A tryptophan, set in a loop just beyond a strand, lay within the site addressed on the target, the mycofactocin system creatininase from Actinomycetota. The binder was a 65-residue minibinder. All structures and outcomes here were computed, with each variant judged on its predicted interface and none measured in the laboratory.

Target sequence: MASTDITVRDFTVVAVPLGSCEQHGPHLPLGTDSIIAEYLCQQLASQLDLIVVAPTIAISASGEHAGFAGTLSIGTEALSTVLTELVRSADWADAVIFINGHGGNAEAVTRALRTAKLEGRKAFAWWPSLSDADAHAGFAETSMMLAIAPHLVDMSRAQKGNTASLAELAPVLRAEGVIGVSANGILGDPRQANAQQGLEYLDQLQRSLSQFFSEHCVPALKP

Starting binder sequence: MFMNRDNLYYQGLRFVDRIAEGFDKDETIERIEQFLYSLYDMEAFESKEELEELIAEVKEELNKR

Predicted structure:
């Protein structure tokens, strides 16, 4: 897509895939959150001509995964600055929407949205919600990755992780990070993950995102 | 990682851990509420009542500090 393809549009919303670079157990790639966020952004753009998908933010705030090889984090403060500057740079568009694929980014996203609002800019965020999903690198994420990018999943290495509830794990998780509660980095059990369930999760999330966009973002674009 | 009630509770407590020493109690409470309502607006909850219960739980943990 060239710059001149954008300038002929009546309305433009920039969808930014916000991922991470962090451990996801021995069976999933470091870019799992980024791949899922990219997929959801591309699905939204396939349905709506006004959506332009930005390059992915693939290194974000993953400090809770410190101690695992391959994890990279720029921290919450730096990420918030990056997101804020991205919104400021996009005044040629009518809005920015962040598609957040990683829970550790939550504070940075909320701060960037608040700054954008105070500056009179239109920015939104959406974070996938699955009420019964395991917390990290478990059945849900592995199933979705088997549907999106099966060649990046090694099910022969899938292992049971810590299946205790996140509420039970919270004291140690807050003090020590994931390494304090799970030696293999998994919070859940990916061993029964499958592509069909992944497609069902992705379809549910795609419908939820489309509904969020039409209910919250589209009305804000109208004069 | 996906948003649900347990993850929101965990994220709320992480937020408290990060900010509670930098602000007075009333300002800390205000920032916690703003943070959790912002997450609610990102489709994090199906019920405002459940979010308000969660906010009360996070505030109770702040009061133990």
């Amino acid at each position: 897509m060239a710059s001149t393809d954008i300038t002929v549009r009546d309305f433009t919303v920039v969808a930014v895939p916000l991922g991470s670079c962090e451990q996801h157990g021995p069976h999933l790639p470091l870019g799992t959150d980024s791949i899922i966020a990219e997929y959801l952004c591309q699905q939204l753009a396939s349905q709506l001509d006004l959506i332009v998908v930005a390059p992915t933010i693939a290194i974000s705030a993953s400090g809770e995964h410190a101690g695992f090889a391959g994890t990279l984090s720029i921290g919450t403060e730096a990420l918030s600055t990056v997101l804020t500057e991205l919104v400021r740079s996009a005044d040629w568009a009518d809005a920015v929407i962040f598609i957040n694929g990683h829970g550790g980014n939550a504070e940075a996203v909320t701060r960037a949205l608040r700054t954008a609002k105070l500056e009179g800019r239109k920015a939104f965020a959406w974070w996938p919600s699955l009420s019964d999903a395991d917390a990290h690198a478990g059945f849900a994420e592995t199933s979705m990755m088997l549907a999106i990018a099966p060649h990046l999943v090694d099910m022969s290495r899938a292992q049971k992780g810590n299946t205790a509830s996140l509420a039970e794990l919270a004291p140690v998780l807050r003090a020590e990070g994931v390494i304090g509660v799970s030696a293999n980095g998994i919070l859940g059990d990916p061993r029964q993950a499958n592509a069909q369930q992944g497609l069902e999760y992705l379809d549910q999330l795609q419908r939820s995102l489309s509904q969020f966009f039409s209910e919250h973002c589209v009305p804000a674009l109208k004069p | 990682m996906f948003m649900n009630r347990d993850n929101l509770y965990y994220q709320g407590l992480r937020f408290v851990d990060r900010i509670a020493e930098g602000f007075d109690k009333d300002e800390t409470i205000e920032r916690i509420e703003q943070f959790l309502y912002s997450l609610y607006d990102m489709e994090a909850f199906e019920s405002k009542e459940e979010l308000e219960e969660l906010i009360a739980e996070v505030k109770e943990e702040l009061n133990k500090r």

In the starting model, the binder's N-terminal loop ran alongside that tryptophan, W127, with binder F2 in a largely nonpolar pocket nearby. The binder's first helix formed salt bridges with target E64, E77, E107 and R174, while its second rested against target A106, T110 and W127. Each variant was made from the best design so far, and mutated positions always refer to the binder.

For M to S at position 42 with L to I at position 62, the model expected binding to fall sharply. Binder M42 had rested against target V109 and A125, whereas the short, polar serine only grazed target W127, and binder S38 and L39 lost their hold on target T110. Position 62 had no stable contact in either form. Looser packing along the second helix may have contributed, but this variant could not separate the mutations.

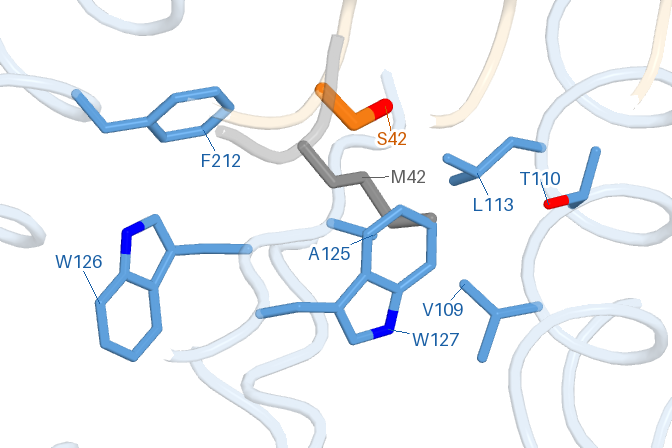
M to S at position 42, with the old side chain in gray, the new one in orange and target residues, including V109, A125 and W127, in blue. Dashes in these pictures mark polar contacts in a single prediction; a bond that most other predictions lack is treated as absent in the text.

In the variant with R to E at position 31, the predicted interaction with the target was weakened. Neither side chain held a lasting contact. Elsewhere, binder Q34 settled against target R114 and binder M42 left target V109, shifts that did not clearly explain the cost of this charge reversal.

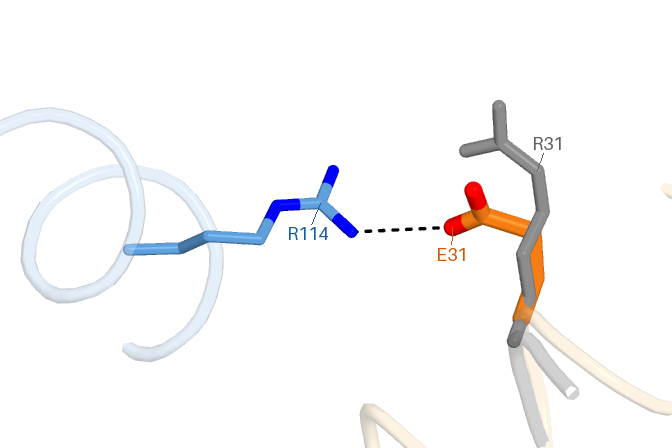
R to E at position 31, shown with target R114.

A to L at position 44 was predicted to leave the binder holding the target much less tightly. In the loop after the second helix, alanine had only brushed target S129, while leucine lay against target A125 and W127. However, binder Q11 lost its hydrogen bond to target G103, and binder R18 its salt bridge to target E77. Accommodating the larger side chain may have shifted the first helix.

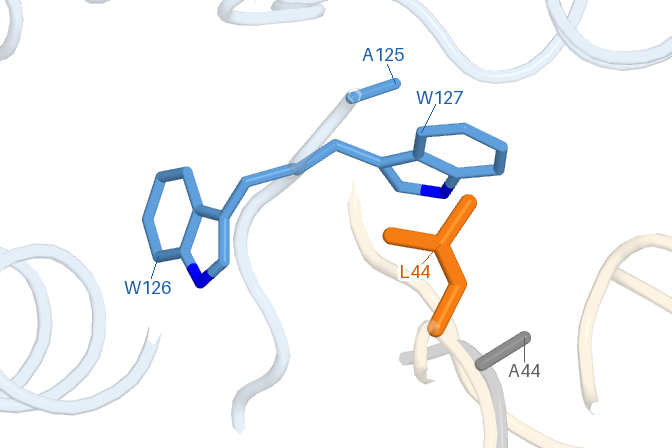
A to L at position 44, with the old binder overlaid on the new pose beside target A125, W126 and W127.

For M to S at position 42 alone, the model expected binding to fall. The serine found no stable partner in place of target V109 and A125. Binder S38 gained a hydrogen bond to target T110, but it and binder L39 again lost their packing there. The penalty was smaller than with I62 present, suggesting that the third-helix mutation had added a cost without touching the target.

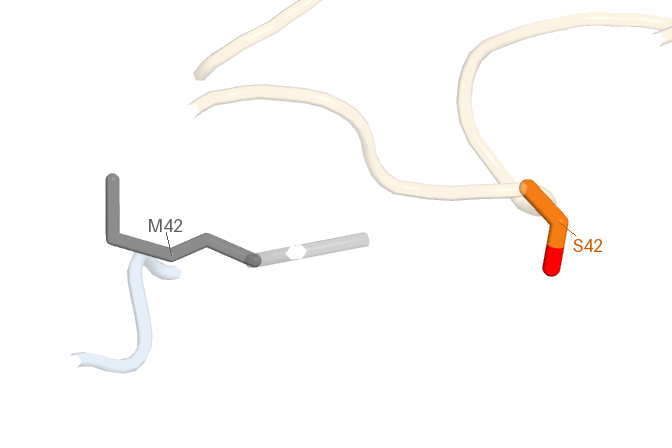
M to S at position 42, with the old binder overlaid on the new pose and no target residue near enough to draw.

In the variant with R to K at position 18 and D to N at position 41, the modelled interaction was weakened. Binder R18, on the first helix, had bridged target E77 and E107, while lysine kept only E107. Position 41 skimmed target F212 before and after. Arginine's broad guanidinium group may suit this acidic patch better than a compact amine, although its effect was not isolated here.

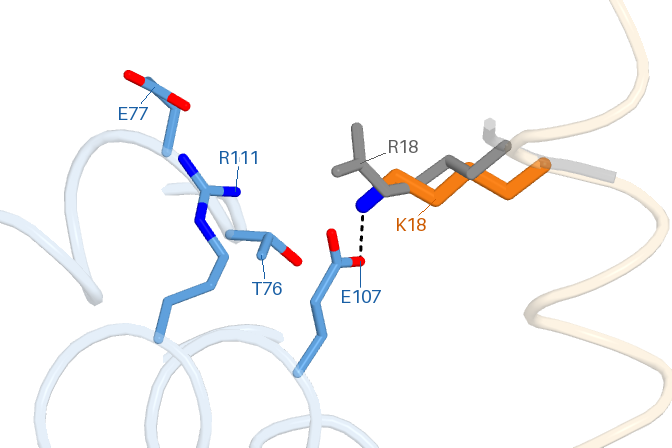
R to K at position 18, among target T76, E77, E107 and R111.

F to E at position 2 was predicted to leave the binder far more loosely bound. The phenylalanine had nestled among target P128, L130, A133, A140, E141 and M144, and with glutamate the binder could not be placed reliably. A carboxylate would presumably be costly to bury in this mostly nonpolar pocket, especially beside E141.

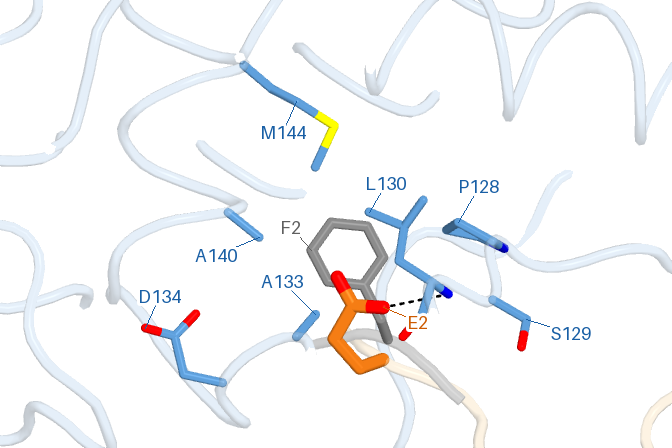
F to E at position 2, with target residues including P128, L130, A133 and M144.

For R to H at position 14, the model expected binding to fall steeply. Binder R14 had reached from the first helix to form a salt bridge with target E64. The variant gave no trustworthy arrangement, but histidine, being shorter and mostly uncharged, was unlikely to sustain that pairing.

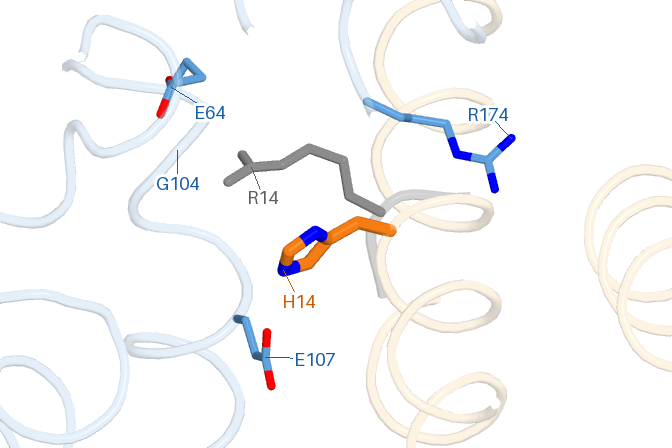
R to H at position 14, shown with target E64, G104, E107 and R174.

In the variant with R to N at position 14, the computed interaction was greatly weakened. Again the binder's placement was uncertain. Asparagine can form hydrogen bonds but lacks arginine's charge and reach, so both replacements suggested that polarity alone was insufficient opposite target E64.

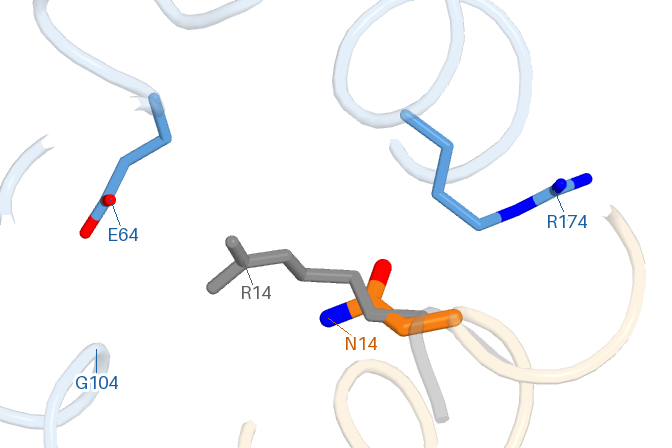
R to N at position 14, shown with target E64, G104 and R174.

Together, N to I at position 4 and Q to Y at position 11 were predicted to loosen binding greatly. Binder N4 had touched target S131, and binder Q11 had hydrogen-bonded to the backbone of target G103. No dependable complex emerged. A bulky ring may have crowded that backbone, or isoleucine may have disturbed the N-terminal loop.

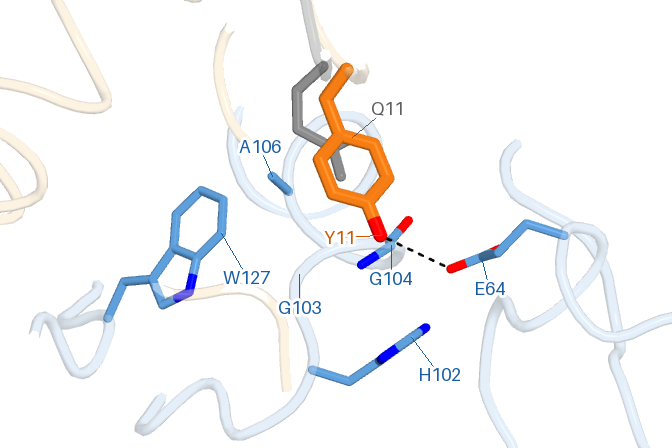
Q to Y at position 11, with target residues including H102, G103 and G104.

For F to Y at position 2 with Y to S at position 10, the model expected a large drop in binding. Binder Y10 had covered target L166, A170, L173 and R174, a surface too broad for serine, while tyrosine at position 2 added a hydroxyl to the pocket-filling ring. Either could have been costly, and the modelled complex was too uncertain to tell.

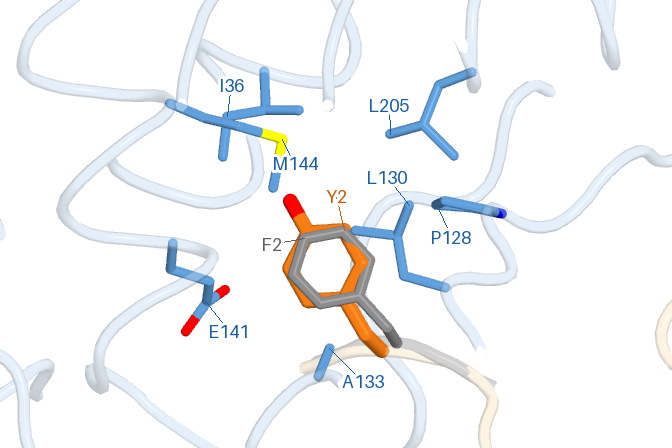
F to Y at position 2, with target residues including I36, L130, E141 and M144.

In the variant with F to Y at position 23 and Q to E at position 34, the predicted interaction was strengthened. On the second helix, Q34 had scarcely reached target R114, whereas glutamate lay against it and formed a salt bridge. Binder M1 also gained contact with target I36, while loop position 23 had no stable contact in either form. The new charge pair was the likelier cause, though it was not tested alone. Both mutations were carried forward.

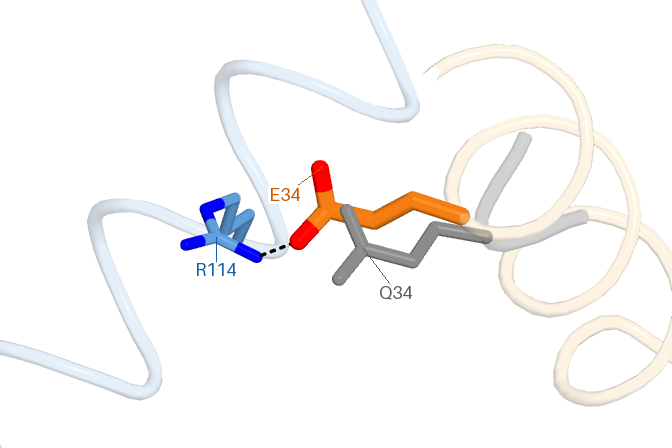
Q to E at position 34, shown with target R114.

F to H at position 2 with Y to M at position 9 was expected to leave the binder less tightly bound than the new best design so far. Histidine touched target A133 and hydrogen-bonded to the backbone of target D134, but gave up the rest of the pocket. Methionine lost the contact binder Y9 had made with target A167. The added hydrogen bond apparently did not repay the lost nonpolar packing.

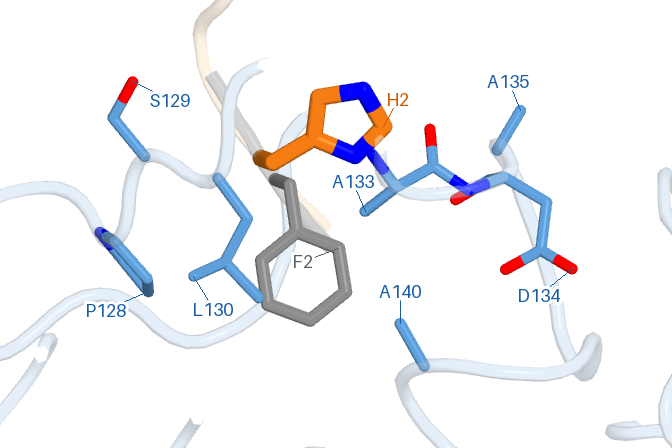
F to H at position 2, with target residues including L130, A133 and D134.

For E to N at position 43, the model expected binding to rise. This loop glutamate had contacted target F212 and H216 but sat near the negative charge of target E215. Asparagine lay against target W126 and F212 and hydrogen-bonded to the backbone of target W127. Binder M3 and N4 also gained hydrogen bonds to the target backbone. The neutral amide probably relieved repulsion while fitting the exposed backbone better, and the mutation was kept.

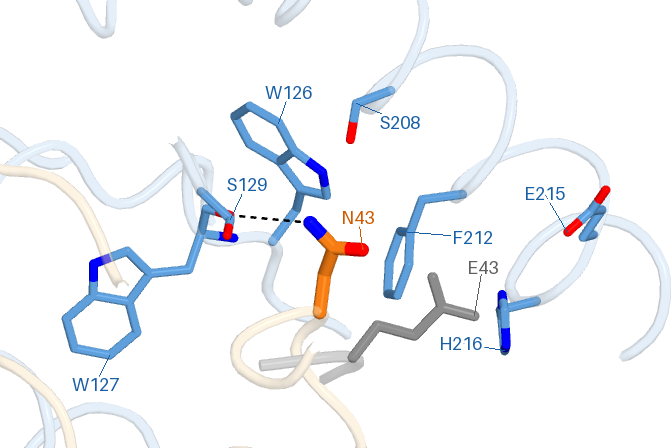
E to N at position 43, with target residues including W126, W127, F212 and E215.

In the variant with Q to N at position 11 and R to L at position 18, the modelled interaction was severely weakened. The shorter amide no longer reached the backbone of target G103, and leucine lost arginine's contact with target T76 and salt bridge to target E107. Binder D6 gained hydrogen bonds to the backbone of target L166 and A167, but these seemingly could not compensate.

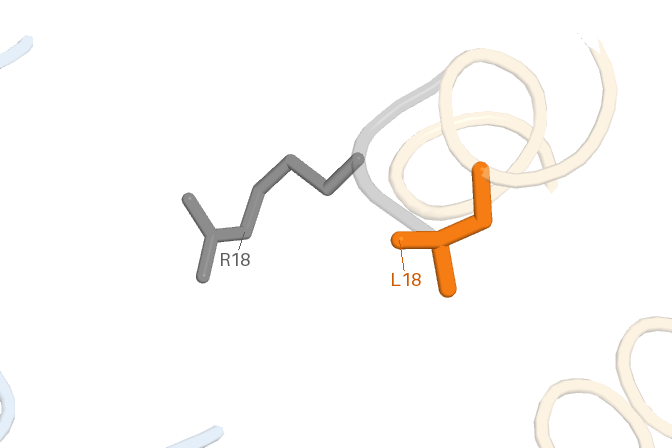
R to L at position 18, with the old binder overlaid on the new pose and no target residue within drawing range.

D to E at position 17 with M to I at position 42 was predicted to leave binding much weaker. Binder E17 retained the salt bridge to target R174. Isoleucine still touched target A125 and W127, but lost methionine's contacts with target V109 and L113 and its backbone hydrogen bond to W127. A side chain branched close to the backbone may fit poorly here, although position 17 could have shared the blame.

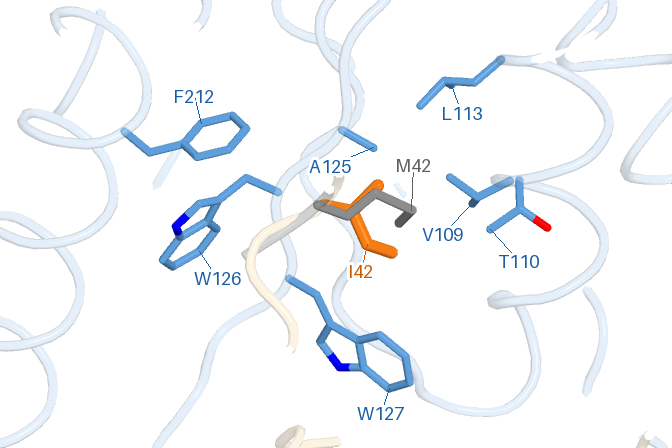
M to I at position 42, with target residues including V109, L113, A125 and W127.

For R to K at position 18 alone, the model expected binding to fall sharply. Lysine preserved the salt bridge to target E107 and was no longer close to the like charge of target R111, but lost arginine's packing against target T76 and E107. Positive charge thus seemed insufficient without arginine's length and flat end group.

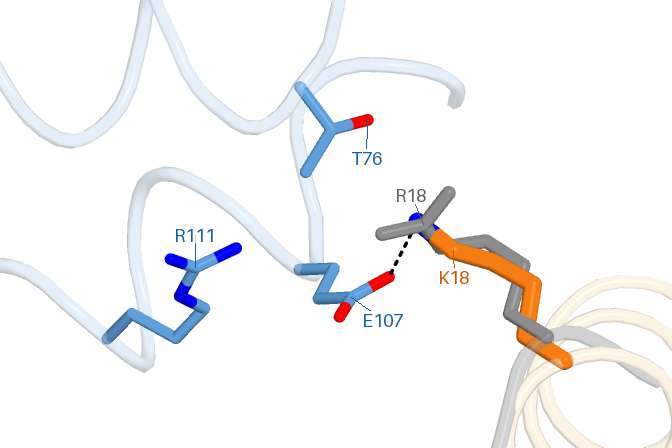
R to K at position 18, shown with target T76, E107 and R111.

In the variant with G to K at position 22 and M to S at position 42, the computed interaction was strengthened. Serine gave up target V109 and L113, but kept the backbone pairing with target W127 and added a hydrogen bond to the backbone of target A125. Binder A44 also settled against W127. Position 22 had no lasting contact, though replacing glycine may have steadied the first helix. Because serine had been unfavorable in the starting design, its fit probably depended on context, perhaps binder N43 or K22. Both mutations were carried forward.

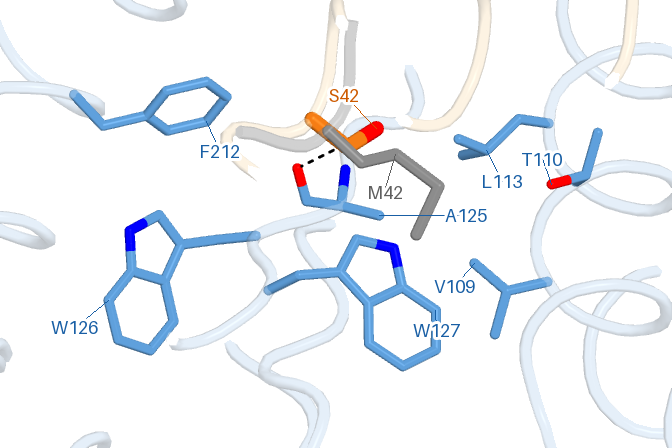
M to S at position 42, with target residues including A125, W126 and W127.

G to A at position 12 was predicted to leave the binder holding the target about as tightly. Neither residue at this first-helix position engaged the target steadily, and although binder Q11 lost its hydrogen bond to target G103, there was no clear net effect. The mutation was not retained.

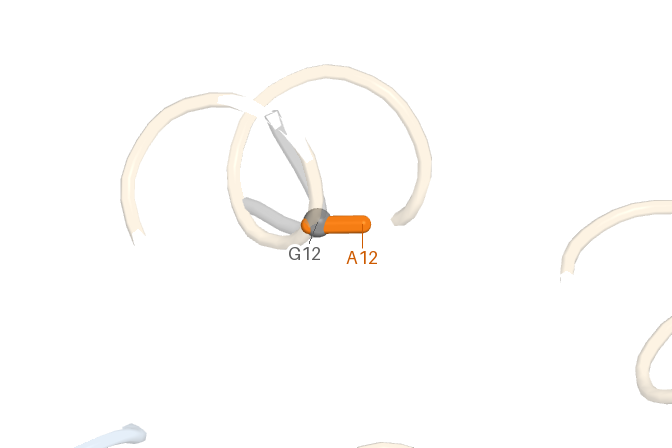
G to A at position 12, with no target residue near enough to draw.

The best design overall combined G to K at position 22, F to Y at position 23, Q to E at position 34, M to S at position 42 and E to N at position 43. Its interface was modelled with confidence, and its predicted binding was far better than that of the starting design.

Final binder sequence: MFMNRDNLYYQGLRFVDRIAEKYDKDETIERIEEFLYSLYDSNAFESKEELEELIAEVKEELNKR

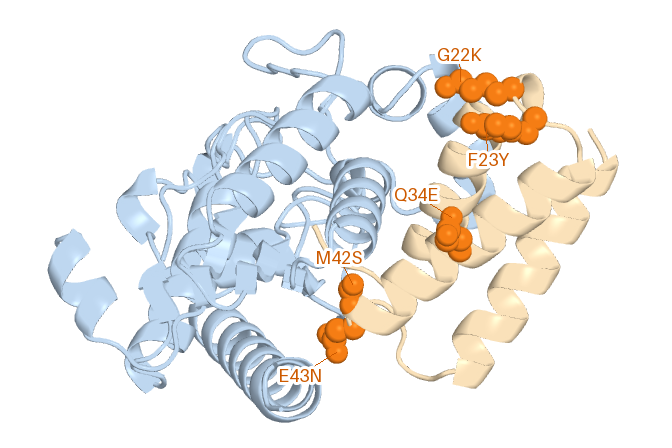
The whole final complex, with the target in pale blue, the binder in pale orange and side chains that differ from the start as orange spheres.

Overall, the predictions favored phenylalanine at binder position 2, filling the pocket around target L130 and M144, with the adjoining backbone paired to the target's loop. On the first helix they favored arginine at position 14 for target E64 and at position 18 for target E77 and E107. Binder Y10 supplied aromatic packing, Q11 a hydrogen bond to target G103 and D17 a salt bridge to target R174, although none was mutated alone. Farther along, the preferred design placed an acid at position 34 opposite target R114 and a neutral amide at position 43 beside target W127. Serine at position 42 was favored only in the company of the other retained mutations.

The predictions argued against charged or more polar side chains at position 2, shorter replacements for either interface arginine, glutamate at position 31 or 43, and bulky leucine at position 44.